Nanobody swaps against a Rhizobacter diguanylate cyclase

The binder covers a patch of helix, strands and loops on a diguanylate cyclase from Rhizobacter sp., a surface that mixes nonpolar side chains with polar and acidic ones. All structures and outcomes here come from computation, and none has been measured.

Target: MTDPARSFSATKIMPRHTGAASAAPASGMPSPEPLGPAIERQLAACRRNGTMLAVLSMSLHGLDAVRHCHGEAVEEQVRQAAWARLQSRLRGSDRAVRVGQDEFGAVLLNARRLAAGIVEARLAGALCEPYGIGALEIVISIRAGTAVFPHAGSTGEGLADVAARSRGLADGRTAPVNDHASHPGQAGDGPSAARLTDTCTTP

Starting nanobody: EVQLVESGGGLVQAGGSLGLSCSASGLTFPILIMGWYRQAPGKQREFVARIFRNGRTKYADTVKGRFTISRDNAKNTVYLQMNSLKPEDTAVYYCSSLARYAGRYWGQGTLVTVSS

A model of the two together, with the target as the first chain:
């Protein structure tokens, strides 16, 4: 009846999280996974339904500088806050993917080419907004790229490669840096005017 | 050590003008936003104006058309030209800067008194 309480026996041994959805990351970030396979899992439905899919590839920059200025705990809190913010800005049908320590992806169902660019700008802009960590107000840099099925490719790996190349070529594109404002309309709910170049750029 | 130093405060008659400046030193990362806030006696600190590194500006409604913010990125200095001053503009004015990665810093404040 009572199993041995061996949950603590893994002090030196890390449990492997093998592909199954784990309840362990409910309060944290998931383990990184390749973007190509994550896209591929969604492509079967898109092919059946004749629908488009957009892929975003995003990288966080400057977390090493944040660690240098404020220590490892603040660095990790910013990373976690960036992941949570990405998830909060996606619809229920969309999927956020952690691709690396500081690399995120998003798989957007039913996204046309023009809509993909608008969503990319909105998500990159959101990730560039200041992060409140205790009394600190921290800003990091974001690069983003996009690919749209079927235009940019027919496979998950092909789409991931295009999105990553697009991210690498995103030199000079900037998301606006928002400040806290006393007016609700300044919290990003205002009209979607053409975006202006801002100080949220890569190093 | 990071320091923001305001200057230019003082006493001025209503309808007059006053220029404030603030220099930031000790920062190694780009300053993304510089700005001015003010706090009148017994009130909460309120936003006045801010300027982004690319030159975009925003103003509080109560100062639009009377105040002008500008910055010199090479000197890490922000300026606030205040015209048509009113007694309700009396406050301690605080400089603020938001540096990439390093966060927001505040100056010690400079008093502006507008007499009627």
């Amino acid at each position: 009846m009572t199993d041995p309480a061996r949950s603590f026996s893994a002090t030196k041994i890390m449990p492997r999280h093998t592909g199954a959805a784990s309840a362990a990351p409910a309060s944290g970030m998931p383990s990184p996974e390749p973007l190509g396979p994550a896209i591929e899992r969604q492509l079967a439905a898109c092919r059946r339904n004749g629908t488009m899919l957009a892929v975003l590839s995003m990288s966080l920059h400057g977390l090493d500088a944040v660690r240098h200025c404020h220590g490892e705990a603040v660095e990790e809190q910013v990373r976690q806050a960036a992941w949570a913010r990405l998830q909060s800005r996606l619809r229920g049908s969309d999927r956020a993917v952690r691709v690396g320590q500081d690399e995120f992806g998003a798989v957007l169902l039913n996204a046309r080419r023009l809509a993909a660019g608008i969503v990319e700008a909105r998500l990159a802009g959101a990730l560039c907004e200041p992060y409140g960590i205790g009394a600190l107000e921290i800003v990091i840099s974001i690069r983003a790229g996009t690919a749209v099925f079927p235009h940019a490719g027919s496979t998950g790996e092909g789409l991931a490669d295009v999105a990553a190349r697009s991210r690498g070529l995103a030199d000079g594109r900037t998301a606006p840096v928002n400040d806290h404002a006393s007016h609700p309309g300044q919290a990003g709910d205002g009209p979607s005017a053409a975006r202006l170049t801002d100080t949220c750029t890569t190093p | 050590e990071v320091q923001l130093v305001e200057s230019g405060g003082g006493l001025v008659q209503a309808g007059g003008s006053l220029g404030l400046s603030c220099s930031a030193s000790g920062l190694t990362f780009p300053i993304l936003i510089m700005g001015w806030y003010r706090q009148a006696p017994g009130k909460q600190r309120e936003f006045v104006a801010r300027i982004f590194r690319n030159g975009r500006t925003k103003y509080a409604d109560t100062v639009k058309g009377r105040f002008t913010i500008s910055r010199d990125n090479a000197k890490n200095t922000v300026y606030l030209q205040m015209n048509s001053l009113k007694p309700e503009d009396t406050a301690v004015y605080y400089c603020s800067s938001l540096a990439r990665y390093a966060g927001r810093y505040w100056g010690q404040g400079t008093l502006v008194t507008v007499s009627s």

Residues are numbered sequentially along each chain, not by an antibody scheme. At the start, the binder's CDR1 meets the target's helix and Val139, CDR2 reaches Asp179 and Thr199, and CDR3 lies between the helix and residues 137 to 141.

Mutant 1. R50Y replaces a CDR2 arginine that forms a salt bridge with the target's Asp179. The swap is computed to be strongly unfavorable, and the starting design stays. No reliable binding pose emerges. Tyrosine has no positive charge to offer the aspartate, which may account for the loss.

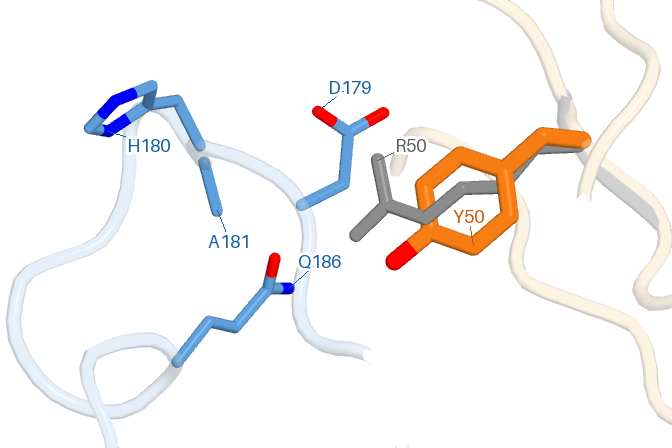
R50Y overlaid on the earlier pose near target Asp179, His180 and Gln186, with the old side chain gray, the new one orange and the target blue. Throughout, dashed lines are the polar contacts of just the one model drawn; a bond that most other predictions lack is treated as absent in the text.

Mutant 2. R50T+Y101K changes the same arginine and a CDR3 tyrosine. Tyr101 rests against the target's Gly62, Ala65 and Ile140, hydrogen-bonds to Ser141 and pairs backbones with Val139. The mutant scores far below the start and is dropped. Its placement on the target is uncertain. Losing either the salt bridge or the ring's broad contact could be responsible.

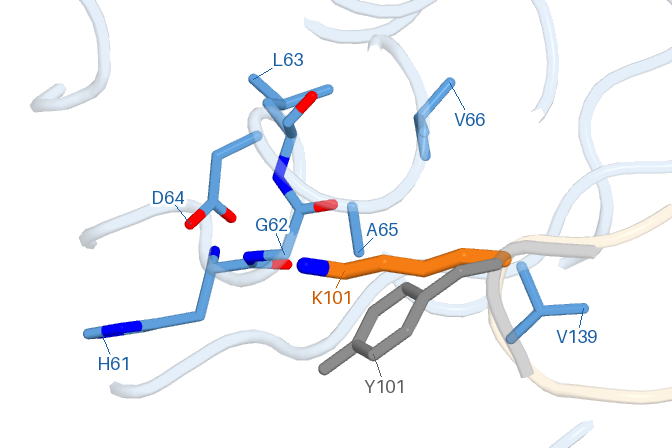
Y101K overlaid on the earlier pose near target Gly62, Ala65, Val66 and Val139.

Mutant 3. R100M+A102Q alters both neighbors of Tyr101. Arg100 only grazes the target's Val139, Ser141, Thr199 and Cys200, while Ala102 makes a backbone hydrogen bond to His70. The pair comes out ahead in the prediction and becomes the best design so far. In a shifted pose, Met100 lies against Ser141 and Thr174, Gln102 keeps the His70 bond, and the binder's Phe29 leaves Cys69. Uncharged methionine may settle here more easily than arginine, but neither swap is tested alone.

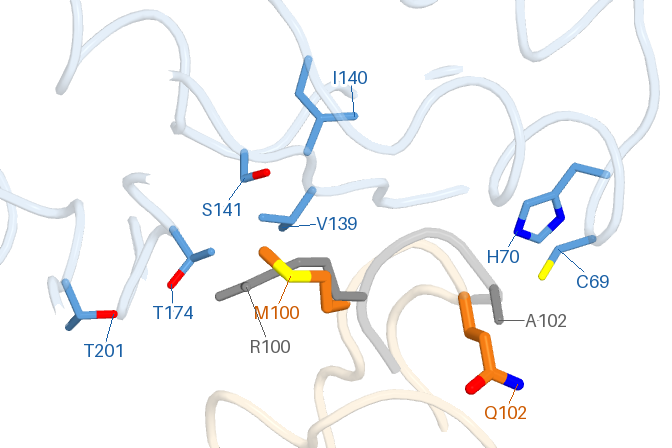
R100M+A102Q with target His70, Val139, Ser141 and Thr174.

Mutant 4. F29L+R50K replaces the CDR1 ring that touches the target's Ala65, along with Arg50, which now pairs with Asp189. The modelled interaction gets weaker, so mutant 3 stands. The binder moves, and neither new side chain holds a lasting contact. Lysine retains the charge but not the salt bridge, and leucine may lack the ring's reach; their effects cannot be separated.

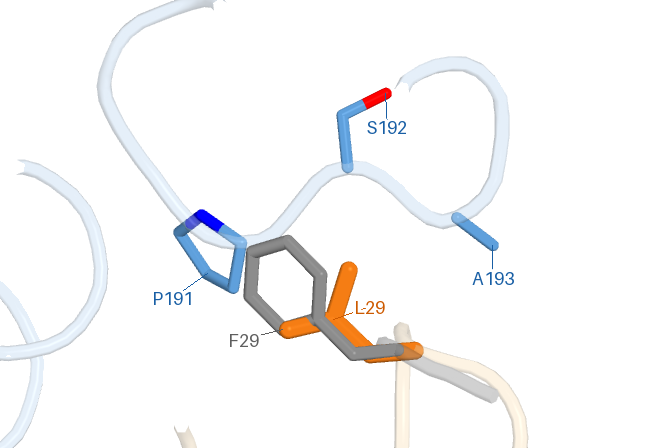
F29L, with the old binder overlaid on the new pose, near target Pro191, Ser192 and Ala193.

Mutant 5. G103R adds a long, charged side chain at a CDR3 glycine that just brushes the target's Glu137. This mutant is expected to be a much weaker binder and is set aside. Despite the nearby acid, no dependable pose is found. The loop may need glycine's small size or backbone freedom.

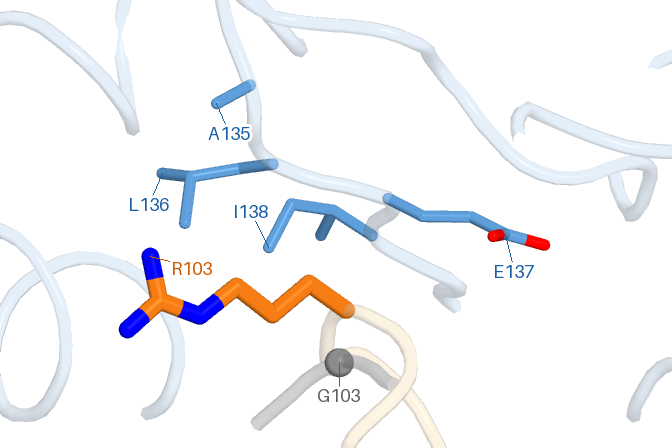
G103R overlaid on the earlier pose beside target Leu136, Glu137 and Ile138.

Mutant 6. F29Y adds a hydroxyl to the binder ring resting on the target's Ala65. It scores above mutant 3 and is carried forward. The pose shifts, with Tyr29 still against Ala65. The ring preserves that contact, but no new hydrogen bond appears to explain the gain.

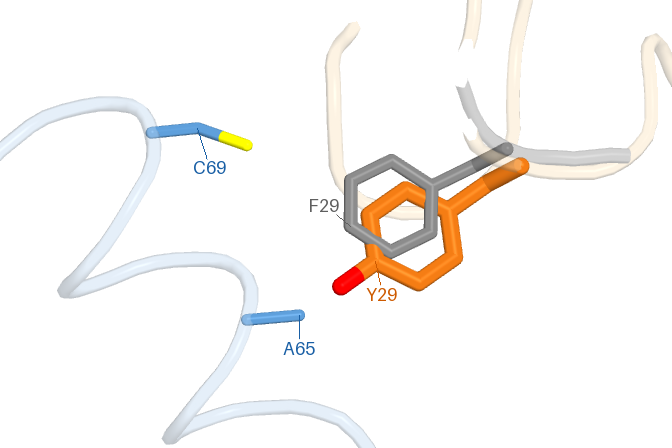
F29Y beside target Ala65 and Cys69.

Mutant 7. L32V shortens a CDR1 side chain that now contacts the target's Val139, Leu196 and Thr199. The modelled interaction gets stronger, making this the best design so far. Val32 keeps only Thr199, but as the binder resettles, its Met100 gains Val139 and its Tyr101 gains Val66. Its Phe52 leaves Asp179, and its Arg104 loses a backbone bond with Glu137. The smaller residue may let CDR3 sit better on the nonpolar patch.

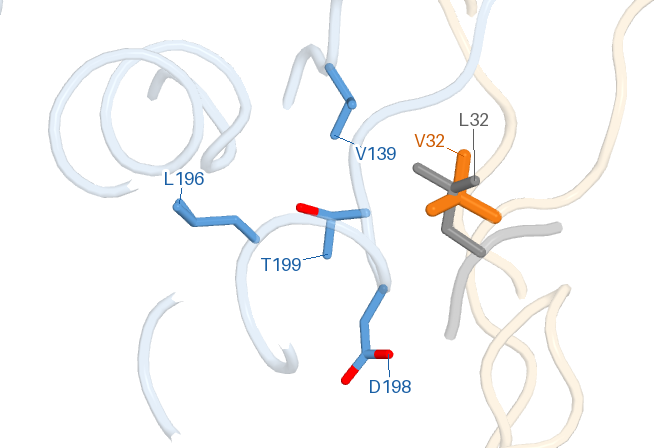
L32V with target Val139, Leu196 and Thr199.

Mutant 8. R104M removes the charge from a CDR3 arginine that lies along the target's Glu137 and forms a salt bridge with it. The mutant comes out far behind in the prediction and is discarded. Met104 merely skims Lys12 and Glu137, and the displaced binder loses its Val32 contact with Thr199 and the Val139 and Val66 contacts just gained. The salt bridge probably helps hold the whole loop in place.

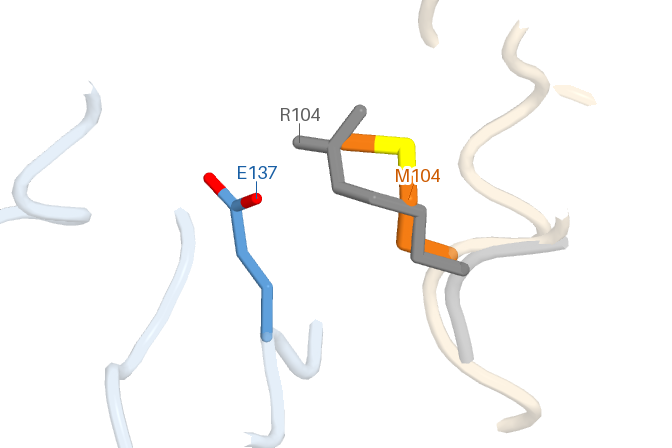
R104M, with the old binder overlaid on the new pose, beside target Glu137.

Mutant 9. G103R is now applied to mutant 7, whose glycine lightly touches the target's Glu137 and Ile138. The swap is computed to be highly unfavorable here too, and is not kept. Arg103 only glances off His70, Leu136 and Glu137. The shift costs the binder Gln102's bond to His70, Arg104's packing against Glu137 and Val32's contact with Thr199, suggesting that a side chain here disturbs its neighbors.

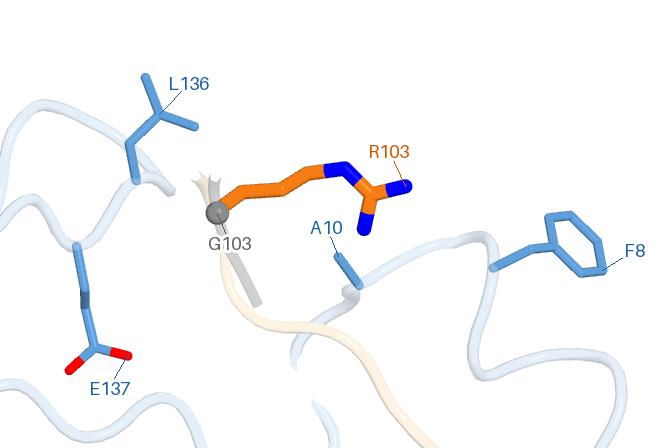
G103R, with the old binder overlaid on the new pose, near target Phe8, Ala10, Leu136 and Glu137.

Mutant 10. L98F enlarges a CDR3 leucine nestled against the target's Pro130, Glu137 and Val139. It scores far below mutant 7, which remains the best design so far. Phe98 touches the same residues, but the binder moves, its Tyr101 losing the Ser141 hydrogen bond and its Val32 losing Thr199. The ring is probably too bulky for a spot that leucine already fills.

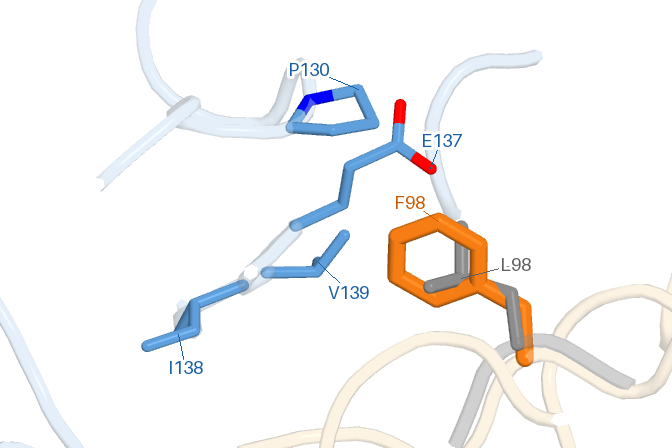
L98F, with the old binder overlaid on the new pose, against target Pro130, Glu137 and Val139.

Mutant 11. F52Y+G103M changes a CDR2 ring lying against the target's Thr199 and the glycine beside Glu137 and Ile138. The pair is expected to be a weaker binder and is dropped. In the altered pose, Tyr52 meets Thr201, Met103 meets Leu136, and the binder's Val32 leaves Thr199. Earlier results make the loss of glycine a plausible cause, though tyrosine may contribute.

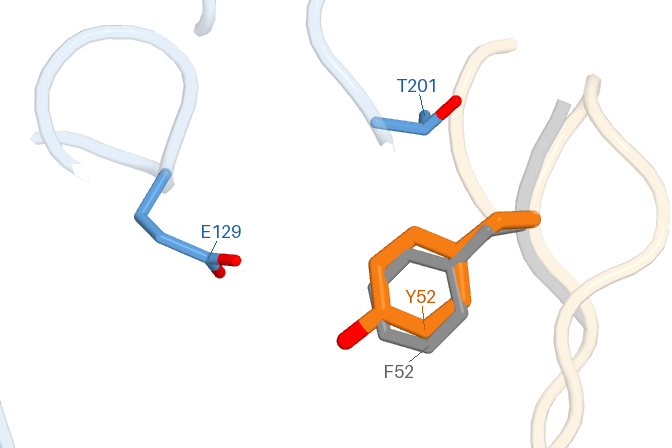
F52Y, with the old binder overlaid on the new pose, near target Glu129 and Thr201.

Mutant 12. G103S+R104K replaces that glycine and the arginine paired with the target's Glu137. The modelled interaction gets much weaker, and mutant 7 stands. Lys104 keeps the salt bridge without the packing, while Ser103 makes only faint contacts. The binder shifts, bringing its Ile33 onto Pro130 but pulling Gln102 from His70 and Val32 from Thr199. Either swap could be responsible, so preserving the charge does not by itself protect this loop.

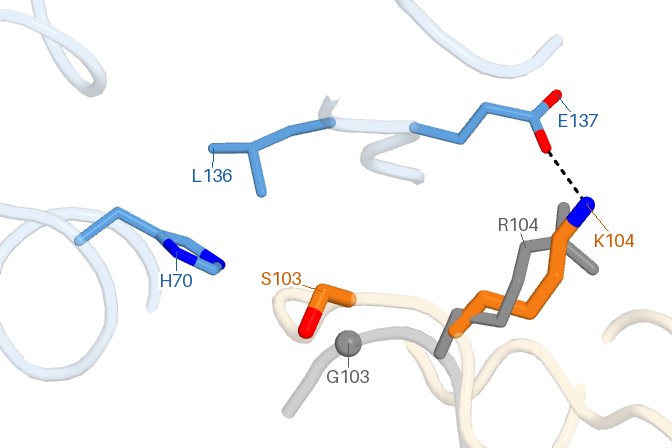
G103S+R104K, with the old binder overlaid on the new pose, near target His70, Leu136 and Glu137.

Mutant 13. F52H puts a smaller, more polar ring at the CDR2 position touching the target's Thr199. It comes out ahead in the prediction and replaces mutant 7 as the best design so far. The pose changes, His52 only brushes Cys200, and the binder's Val32 leaves Thr199. These contacts do not explain the gain, but they suggest that Thr199 is dispensable.

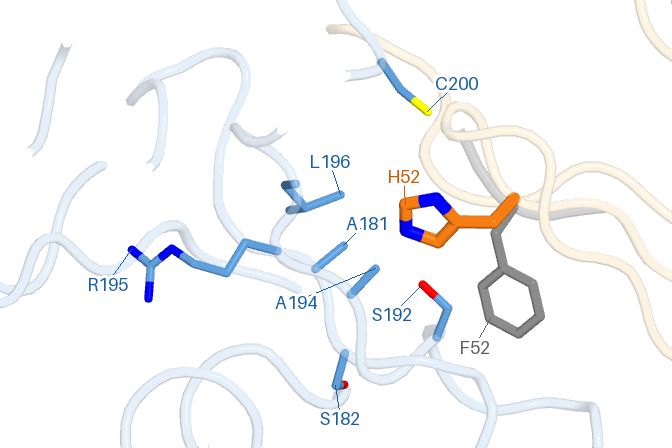
F52H, with the old binder overlaid on the new pose, near target Ala194, Arg195, Leu196 and Cys200.

Mutant 14. G103N puts a small amide at the binder glycine, which still grazes the target's Glu137. The mutant scores below the best design so far and is not kept. In a shifted pose, Asn103 rests on Leu136 and hydrogen-bonds to the backbone of Glu137. The added contacts apparently do not repay the loss of glycine's compactness or flexibility.

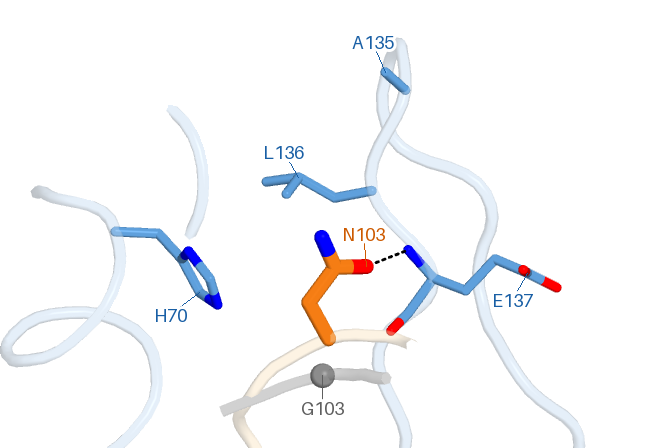
G103N with target His70, Leu136 and Glu137.

Mutant 15. I33M changes a CDR1 residue with no lasting hold on the target. The predicted interaction is about the same, so mutant 13 stays. The pose moves, but Met33 also finds no steady partner, which probably explains why the swap matters little.

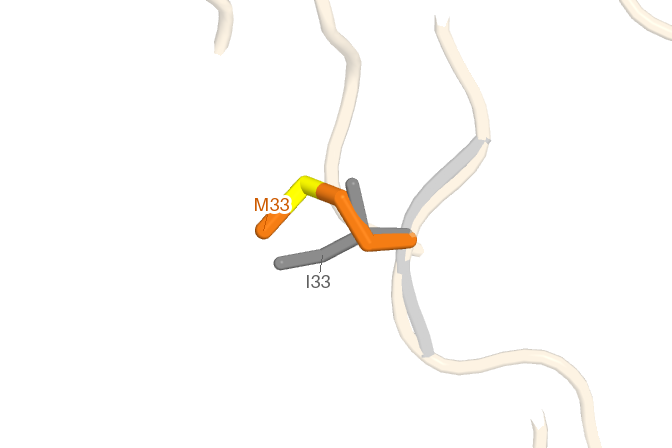
I33M, with the old binder overlaid on the new pose and no target residue close enough to draw.

The best design overall is mutant 13, carrying F29Y+L32V+F52H+R100M+A102Q. It is expected to be a much stronger binder than the start, and its interface is modelled with confidence.

Final nanobody: EVQLVESGGGLVQAGGSLGLSCSASGLTYPIVIMGWYRQAPGKQREFVARIHRNGRTKYADTVKGRFTISRDNAKNTVYLQMNSLKPEDTAVYYCSSLAMYQGRYWGQGTLVTVSS

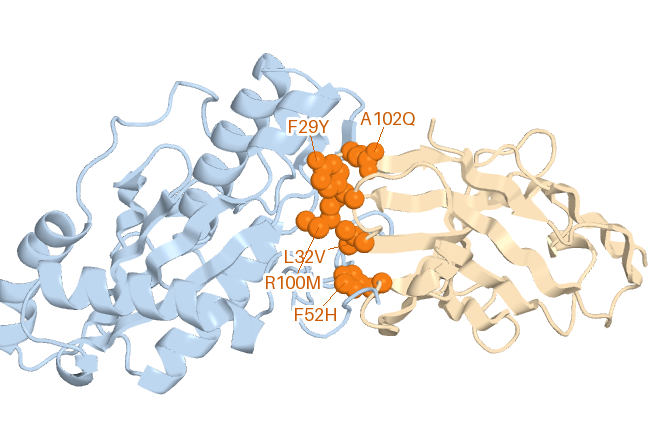
The final complex, with the target pale blue, the binder pale orange and the changed side chains as orange spheres.

The predictions favor a binder that grips this target mainly through CDR3. Its Tyr101 spreads a ring over the target's Gly62, Ala65, Val66 and Ile140, with hydrogen bonds to His70, Val139 and Ser141. Leu98 supplies a medium aliphatic side chain for Pro130, Glu137 and Val139, and Arg104 supplies both charge and packing for Glu137. Met100 covers Ile140 and Ser141 while Gln102 bonds to His70 through backbone, though these two are favored only as a pair. Outside CDR3, the predictions prefer tyrosine at binder position 29 against Ala65, a compact valine at 32 against Val139, and histidine over phenylalanine at 52.

They argue against a ring at binder position 98, loss of charge at 104, and replacing Gly103, even when the new side chain adds contacts. They also favor keeping Arg50: it has no steady contact in the final interface, but every mutant that replaces it falls behind.